A minibinder and its variants against a CBM-cenC domain

The starting design is a 66-residue minibinder that rests two helices and their connecting loop against a CBM-cenC domain-containing protein from Verrucomicrobiaceae. All structures here are modelled, and every outcome is a prediction drawn from them rather than a measurement.

Target sequence: MNTRARLLICALTASFTTAVFGQTPTTKKVNLLANPSFEDGQGWWDFSSYHSRGVISVDETETRDGKKSIRIENPSGEDSFLKQTVTVKPKTRYRLTGYIKTQDVVVKGRGATLSLDGGFEHTESITGKKSWTKVTLEFESGAATSIKIGPRLGHHGSMAKGVAWFDDLTLIELGPSRKR

Starting binder: MAELAKKILKELESLVDEDFDLEGFIKDMKELFEKKFGKGEELQKEFDKIEEEIKKVYEEIKEEMK

Predicted structure:
């Protein structure tokens, strides 16, 4: 009986098993946001506005998912931002999605979005009067290990007036950043 | 630095209207610059050049809106 032949077969099977593990496709992603549909009201979210003119409230009559949404109103031109701090992996791709509804959003620059704090990353901007619209942003963390993101009405000096509702937000990890 | 300056000016052009808050924009861009490059006397001089370009482009846009 040949002991080397048995060891060779074991090594081949181990190599094959390792290769199969390395090719297992990813499955359902975990939402990294806490309270992403606002069923806990404003919990886990921090609100501010540049000139303290923004008004935030929980709305139980305008919802996309569940029983609540977040309503941000700028009675006059303002940049209002509802943020959540999220731990991220550096050099990693992410996808941010959510739903936005608007009423009387007036601005020429940027209106209602989901945005990253401290940069230019934002979803499609929703203005005017729009029913619930899905918006999406894919971005890379770069060197960051922590980010702040969330609903925004206005943007970097772009002073939006009007009302926006936000609901059903998702932040998922897509995998490592593309090789250079 | 030149790449960030170019992106800042492009962003400015996309945002300006009659109600634009230039002071707020500049504050936000300074914070972004400092986050990317850090703080210091030489870096402040570089941002001062960017700020001057922001103001120049802003005035050009406002003149075109008249």
């Amino acid at each position: 009986m040949n002991t080397r032949a048995r060891l060779l077969i074991c090594a081949l099977t181990a190599s094959f098993t390792t290769a199969v593990f390395g090719q297992t496709p990813t499955t359902k992603k975990v939402n990294l946001l806490a309270n992403p549909s606002f069923e806990d009201g404003q919990g886990w979210w921090d609100f501010s506005s540049y000139h303290s003119r923004g008004v935030i409230s929980v709305d139980e009559t305008e919802t996309r998912d569940g029983k609540k949404s977040i309503r941000i109103e700028n009675p006059s031109g303002e940049d209002s931002f509802l943020k959540q701090t999220v731990t991220v992996k550096p050099k990693t791709r992410y996808r941010l999605t959510g739903y936005i509804k608007t009423q009387d959003v007036v601005v020429k620059g940027r209106g209602a979005t989901l945005s990253l704090d401290g940069g230019f990353e934002h979803t499609e901007s929703i203005t005017g009067k729009k029913s619930w619209t899905k918006v999406t942003l894919e971005f890379e963390s770069g060197a960051a290990t922590s980010i702040k993101i969330g609903p925004r009405l206005g943007h970097h000096g772009s002073m939006a007036k009007g009302v926006a509702w936000f609901d059903d937000l998702t932040l998922i990890e897509l995998g490592p950043s593309r090789k250079r | 630095m030149a790449e960030l300056a170019k992106k800042i000016l492009k962003e400015l052009e996309s945002l300006v209207d009659e109600d634009f808050d230039l002071e707020g924009f500049i504050k936000d861009m300074k914070e972004l610059f400092e986050k990317k490059f850090g703080k210091g006397e030489e870096l402040q001089k570089e941002f001062d050049k960017i700020e001057e370009e922001i103001k120049k482009v802003y005035e050009e846009i406002k003149e075109e809106m008249k």

The binder's first helix lies against target F120 and R110, its loop follows target G157 to M159, and its second helix covers target Y50, H156 and G118 to F120. Each variant is made from the running best, initially the starting design, and compared with it. Residues belong to the binder unless marked as the target's.

1. Q: L32, in the second helix, rests on target G118, G119 and F120. What does L32A do? A: The modelled interface deteriorates sharply, and no reliable pose emerges. Alanine is probably too short to cover this patch.

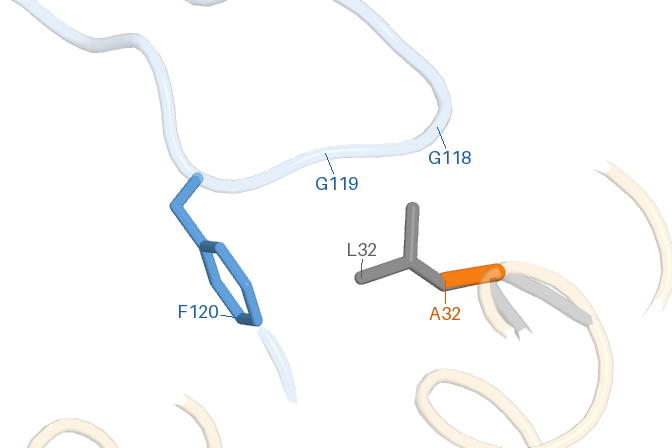
L32A laid onto the earlier pose near target G118, G119 and F120, with the old side chain gray, the new one orange and target residues blue. Dashes in these pictures mark polar contacts in a single prediction; the description keeps to bonds found in a majority of the models.

2. Q: Loop residue F20 lies against target G157 and S158. How does F20G fare? A: The predicted effect is strongly negative. The binder cannot be placed with confidence, perhaps because glycine both removes the ring and loosens the loop.

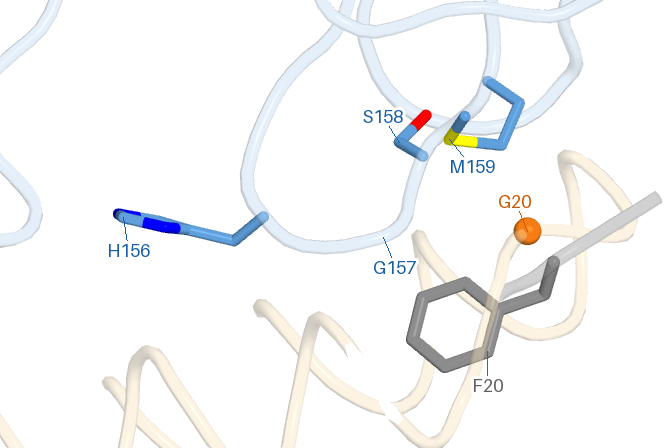
F20G laid onto the earlier pose beside target H156 to M159.

3. Q: In the second helix, F25 touches target H156, while D28 hydrogen-bonds to it near target D79. What about F25A/D28V? A: The pair is predicted to be very harmful, leaving no dependable pose. Lost packing and hydrogen bonding could both matter, and neither swap can be singled out.

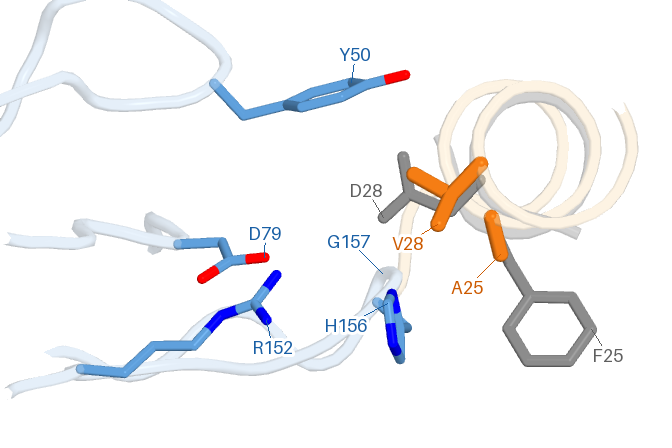
F25A/D28V on the earlier pose, with target Y50, D79, R152 and H156.

4. Q: L15, in the first helix, meets target G109, R110 and S158, and L32 covers target G118 to F120. What follows from L15N/L32W? A: The modelled interface deteriorates greatly, with no convincing placement. Asparagine may be too polar, tryptophan too bulky, or both.

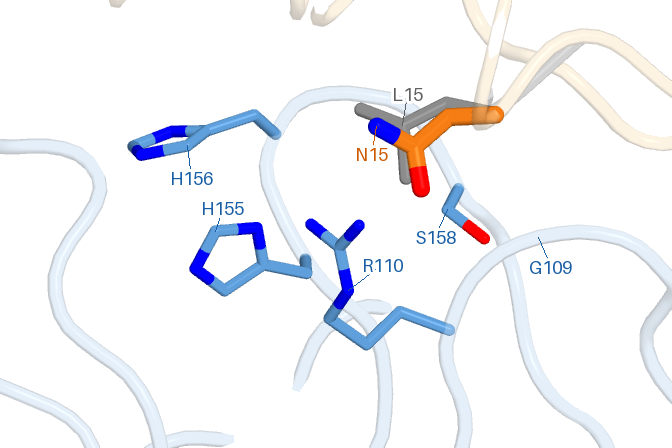
L15N on the earlier pose, near target G109, R110 and S158.

5. Q: What if L15F alone replaces the leucine facing target G109, R110 and S158? A: The swap is predicted to be very harmful. There is no trustworthy pose to inspect, but a rigid ring may fit poorly between these target loops.

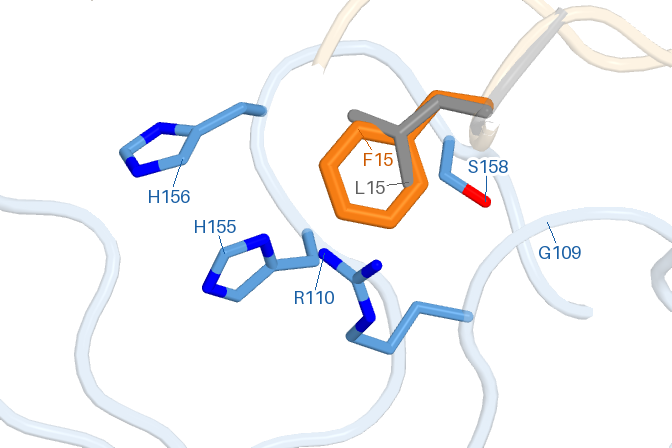
L15F on the earlier pose, among target G109, R110, H156 and S158.

6. Q: K7, in the first helix, leans on target F120, and loop residue D19 grazes target G157 and M159. How does K7R/D19N compare? A: The modelled interface improves, and this becomes the running best. Both residues keep the same partners, so the contacts do not explain the gain. Arginine's flat tip may suit the aromatic ring, though removing the loop charge could also count.

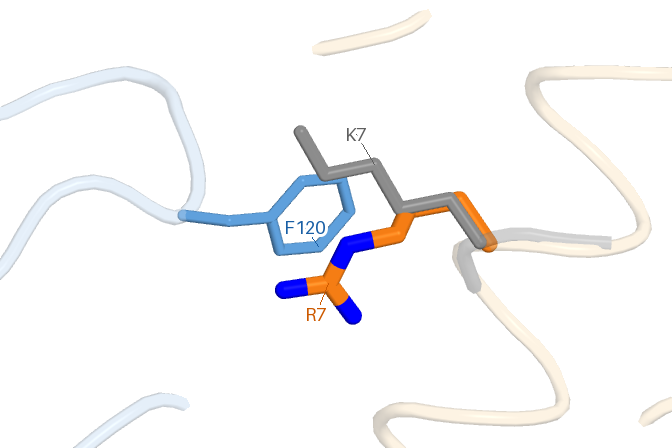
K7R beside target F120.

7. Q: L32 still covers target G118, G119 and F120. What comes of L32I? A: The predicted effect is positive, and the swap is carried forward. I32 covers the same patch, while E11 gains contact with target H156, D21 packs against target H51, and D28 forms a salt bridge with target R152. Branching closer to the backbone may subtly reseat the binder.

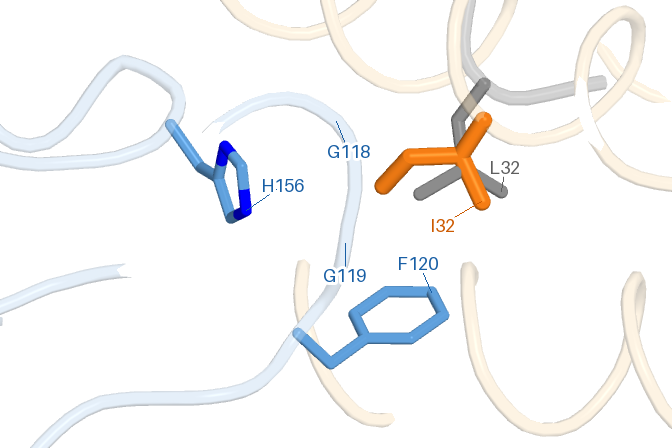
L32I with target G118, G119, F120 and H156.

8. Q: R7 touches target F120, and loop residue D17 hydrogen-bonds to the backbone of target K108. What does R7A/D17N do? A: The modelled interface deteriorates markedly. Both positions keep their partners, but that hydrogen bond goes, and L15 and F20 leave target S158. A new salt bridge from E18 to target K108 apparently cannot compensate. Thinner coverage of target F120 may contribute, though neither swap is isolated.

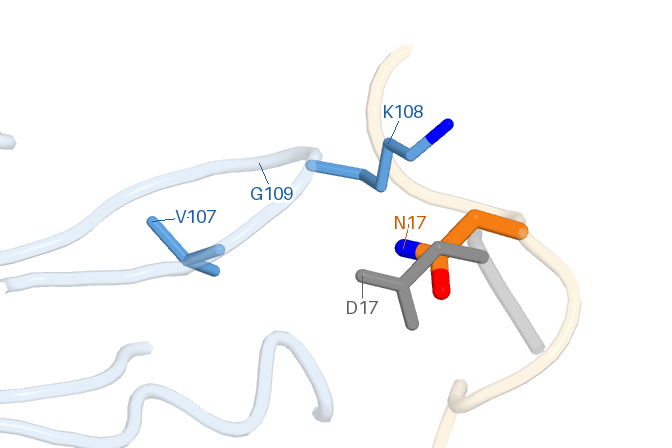
D17N beside target V107, K108 and G109.

9. Q: D28 hydrogen-bonds to target Y50 and H156 and pairs with target R152, close to the negative target D79. How does D28L fare? A: It is predicted to be harmless, with no gain, so D28 stays. Leucine still lies against target Y50 and H156. Relief from charge repulsion may offset the lost polar bonds.

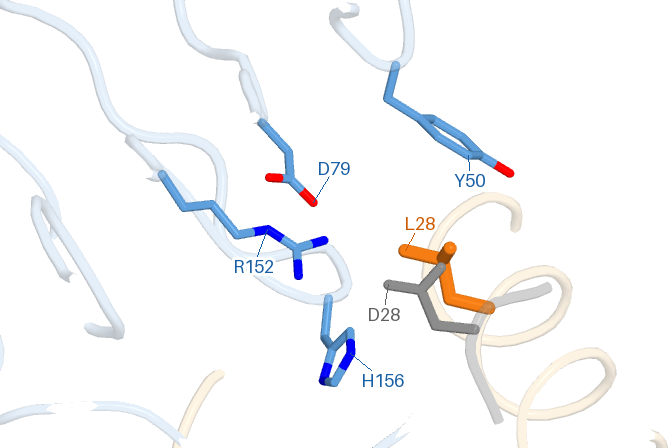
D28L among target Y50, D79, R152 and H156.

10. Q: What does D17H do where D17 bonds to the backbone of target K108? A: The predicted effect is neutral, and the running best stands. Histidine touches target K108 without the hydrogen bond, and L15 and F20 again leave target S158. Those losses alone therefore seem insufficient to explain variant 8.

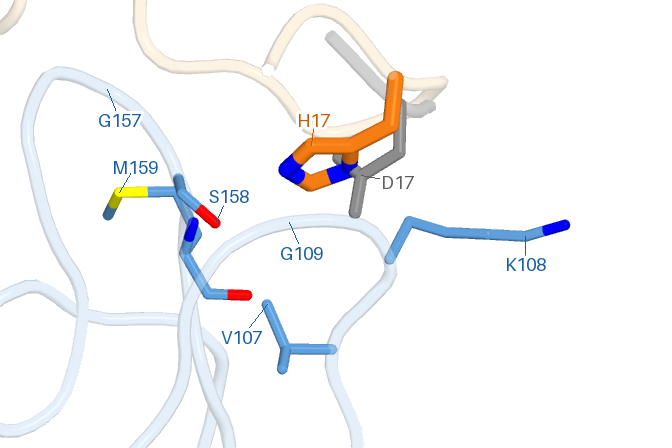
D17H near target K108, G109 and S158.

11. Q: L4, in the first helix, touches target F120. Loop residue D21 hydrogen-bonds to target H51 and, backbone to backbone, to target G157. What about L4I/D21N? A: The modelled interface holds about level, and neither swap is kept. I4 has no steady contact. N21 loses target H51 but keeps the backbone bond and meets target Y50, while K35 reaches target G118, so gains may balance losses.

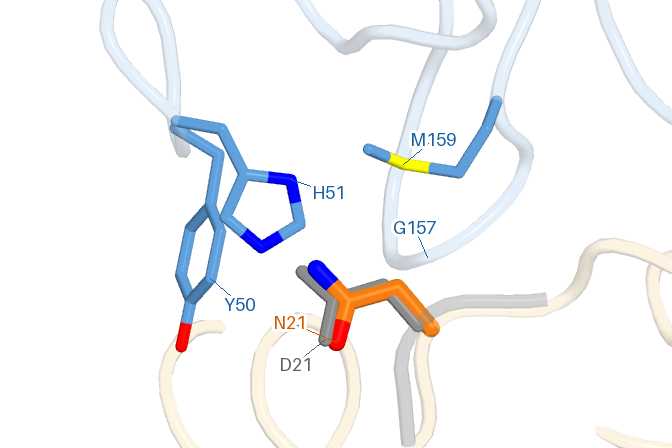
D21N with target Y50, H51, G157 and M159.

12. Q: Starting again from L4 on target F120 and D21 bonded to target H51 and G157, what does L4I/D21P do? A: This pair is predicted to be very harmful. P21 touches target G157 and M159 but makes neither hydrogen bond. Since variant 11 shares L4I, proline is the likely cause: it has no backbone NH to donate, and it constrains the loop.

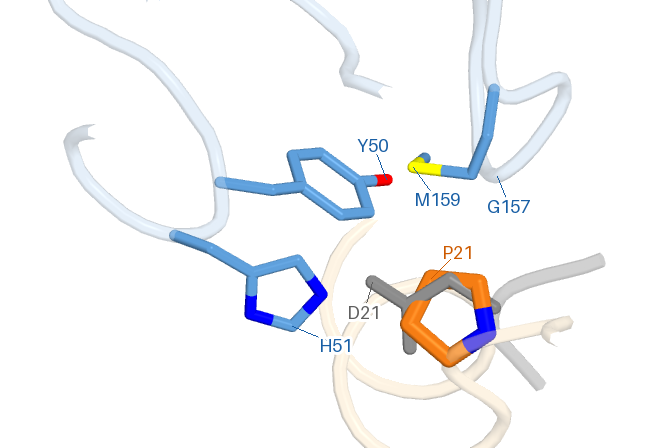
D21P with target Y50, H51, G157 and M159.

13. Q: I32 sits over target G118, G119 and F120. How does I32M compare? A: The predicted effect is negative. Methionine keeps those contacts and reaches target H156, but E11 and L15 lose their packing on that histidine. The longer chain may disturb how its neighbours fit.

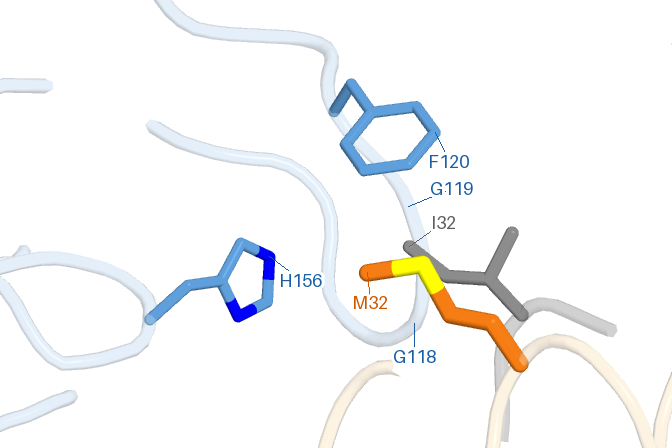
I32M against target G118, G119, F120 and H156.

14. Q: E11, in the first helix, forms a salt bridge with target R110 and touches target F120 and H156. What follows from E11R? A: The modelled interface deteriorates. Arginine hydrogen-bonds to target H155 and the backbone of target F120, but puts a positive charge beside target R110. Trading attraction for repulsion probably outweighs the new bonds.

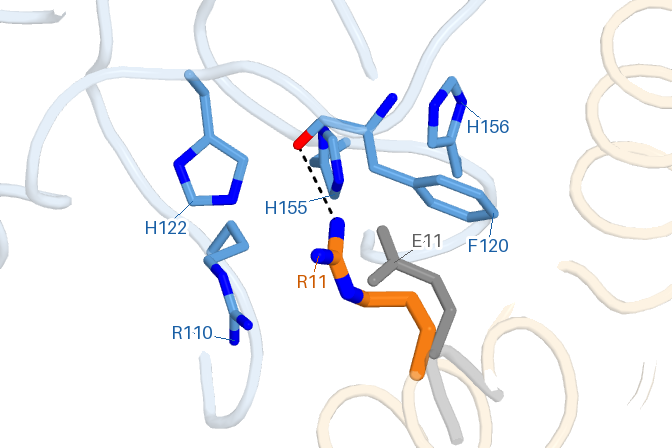
E11R near target R110, F120, H155 and H156.

15. Q: D21 bonds to target H51 and G157, and F25 rests on target H156. What comes of D21S/F25H? A: The predicted effect is strongly negative. S21 keeps the backbone bond but loses target H51, and H25 bonds to the backbone of target G157. Positions 11, 15 and 25 all stop packing against target H156, a plausible cost, though the two swaps cannot be separated.

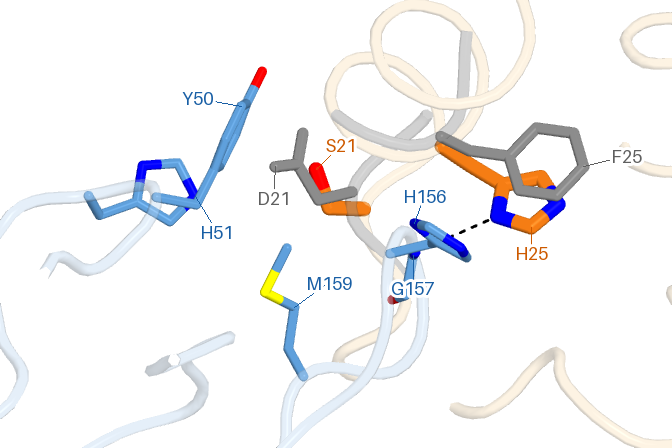
D21S/F25H with target H51, H156, G157 and M159.

16. Q: L15 nestles among target G109, R110, H156 and S158. What does L15Q do? A: It is predicted to be harmful. Glutamine hydrogen-bonds to target S158 and the backbone of target H156, while D28 loses its salt bridge to target R152. The new bonds may not repay the cost of taking a polar group out of water.

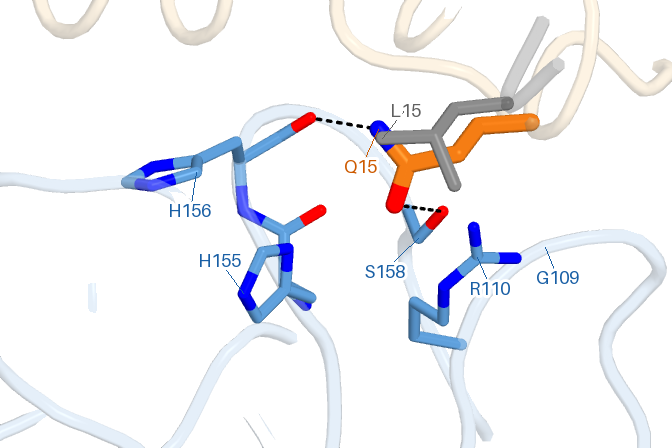
L15Q among target G109, R110, H156 and S158.

17. Q: I8, in the first helix, only brushes target F120, and E31, in the second, sits near the like-charged target D117. How does I8M/E31K fare? A: The pair is predicted to be helpful and joins the running best. M8 settles on target F120. K31 forms a salt bridge with target D117 and touches target G118, despite the nearby positive target K83. Added packing, better charge matching or both may be responsible.

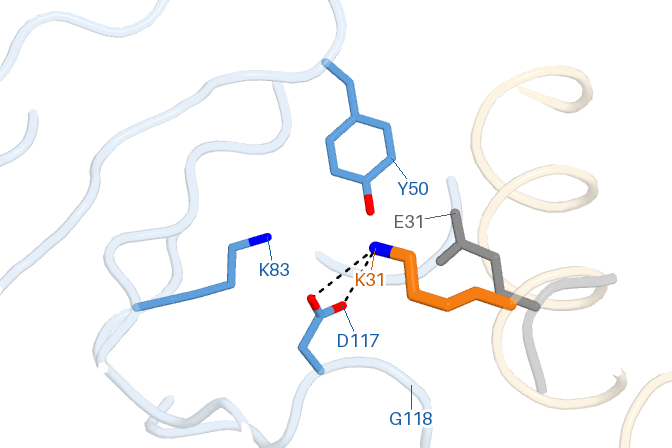
E31K near target K83, D117 and G118.

18. Q: F20 now lies against target H156 and G157. What about F20A? A: The modelled interface deteriorates severely, and no reliable pose remains. Because alanine fares much as glycine does, the missing ring seems a better explanation than loop flexibility alone.

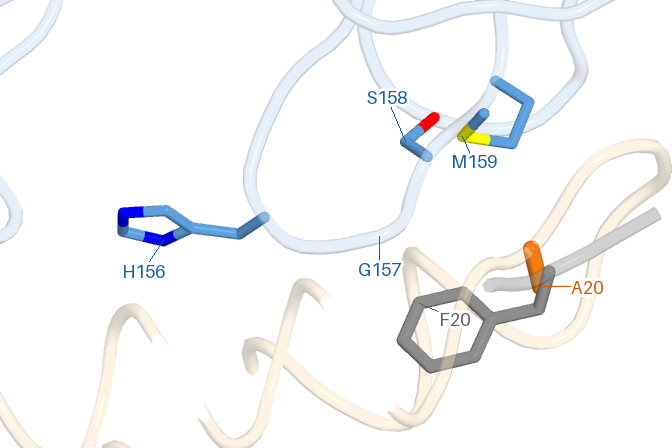
F20A laid onto the earlier pose beside target H156 to M159.

The overall best is variant 17, which carries K7R/I8M/D19N/E31K/L32I. Its interface is modelled with confidence and is predicted to be far better than the starting one.

Final binder: MAELAKRMLKELESLVDENFDLEGFIKDMKKIFEKKFGKGEELQKEFDKIEEEIKKVYEEIKEEMK

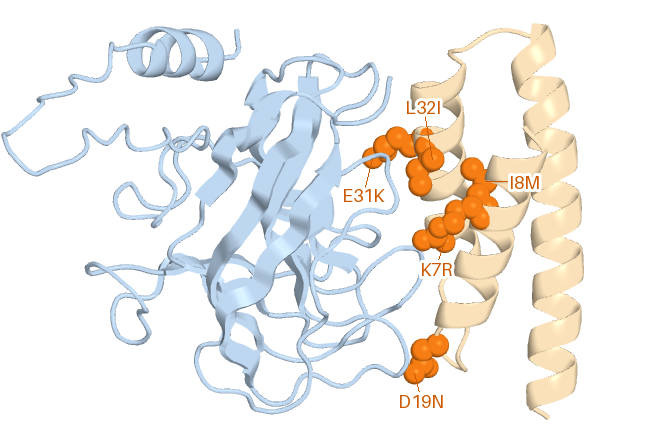
The final complex, with the target pale blue, the binder pale orange and side chains that differ from the start as orange spheres.

Against this target, the predictions favor closely fitted nonpolar side chains around target F120, H156 and the neighbouring glycines, whose lack of side chains allows a close approach. That means leucine at 15, phenylalanine at 20, and isoleucine at 32 ahead of leucine or methionine. R7, M8 and F25 fit the same picture of covering the target's rings, although their support comes only from paired swaps.

Around this core, the predictions favor glutamate at 11 opposite target R110, possibly lysine at 31 opposite target D117, and a residue at 21 whose backbone can bond to target G157. There is some freedom at 17, which accepts histidine, and at 28, which accepts leucine. They disfavor very small residues at 20 or 32, phenylalanine or a polar amide at 15, arginine at 11 and proline at 21. Extra hydrogen bonds bring no predicted benefit here when they come at the expense of nonpolar fit or charge pairing.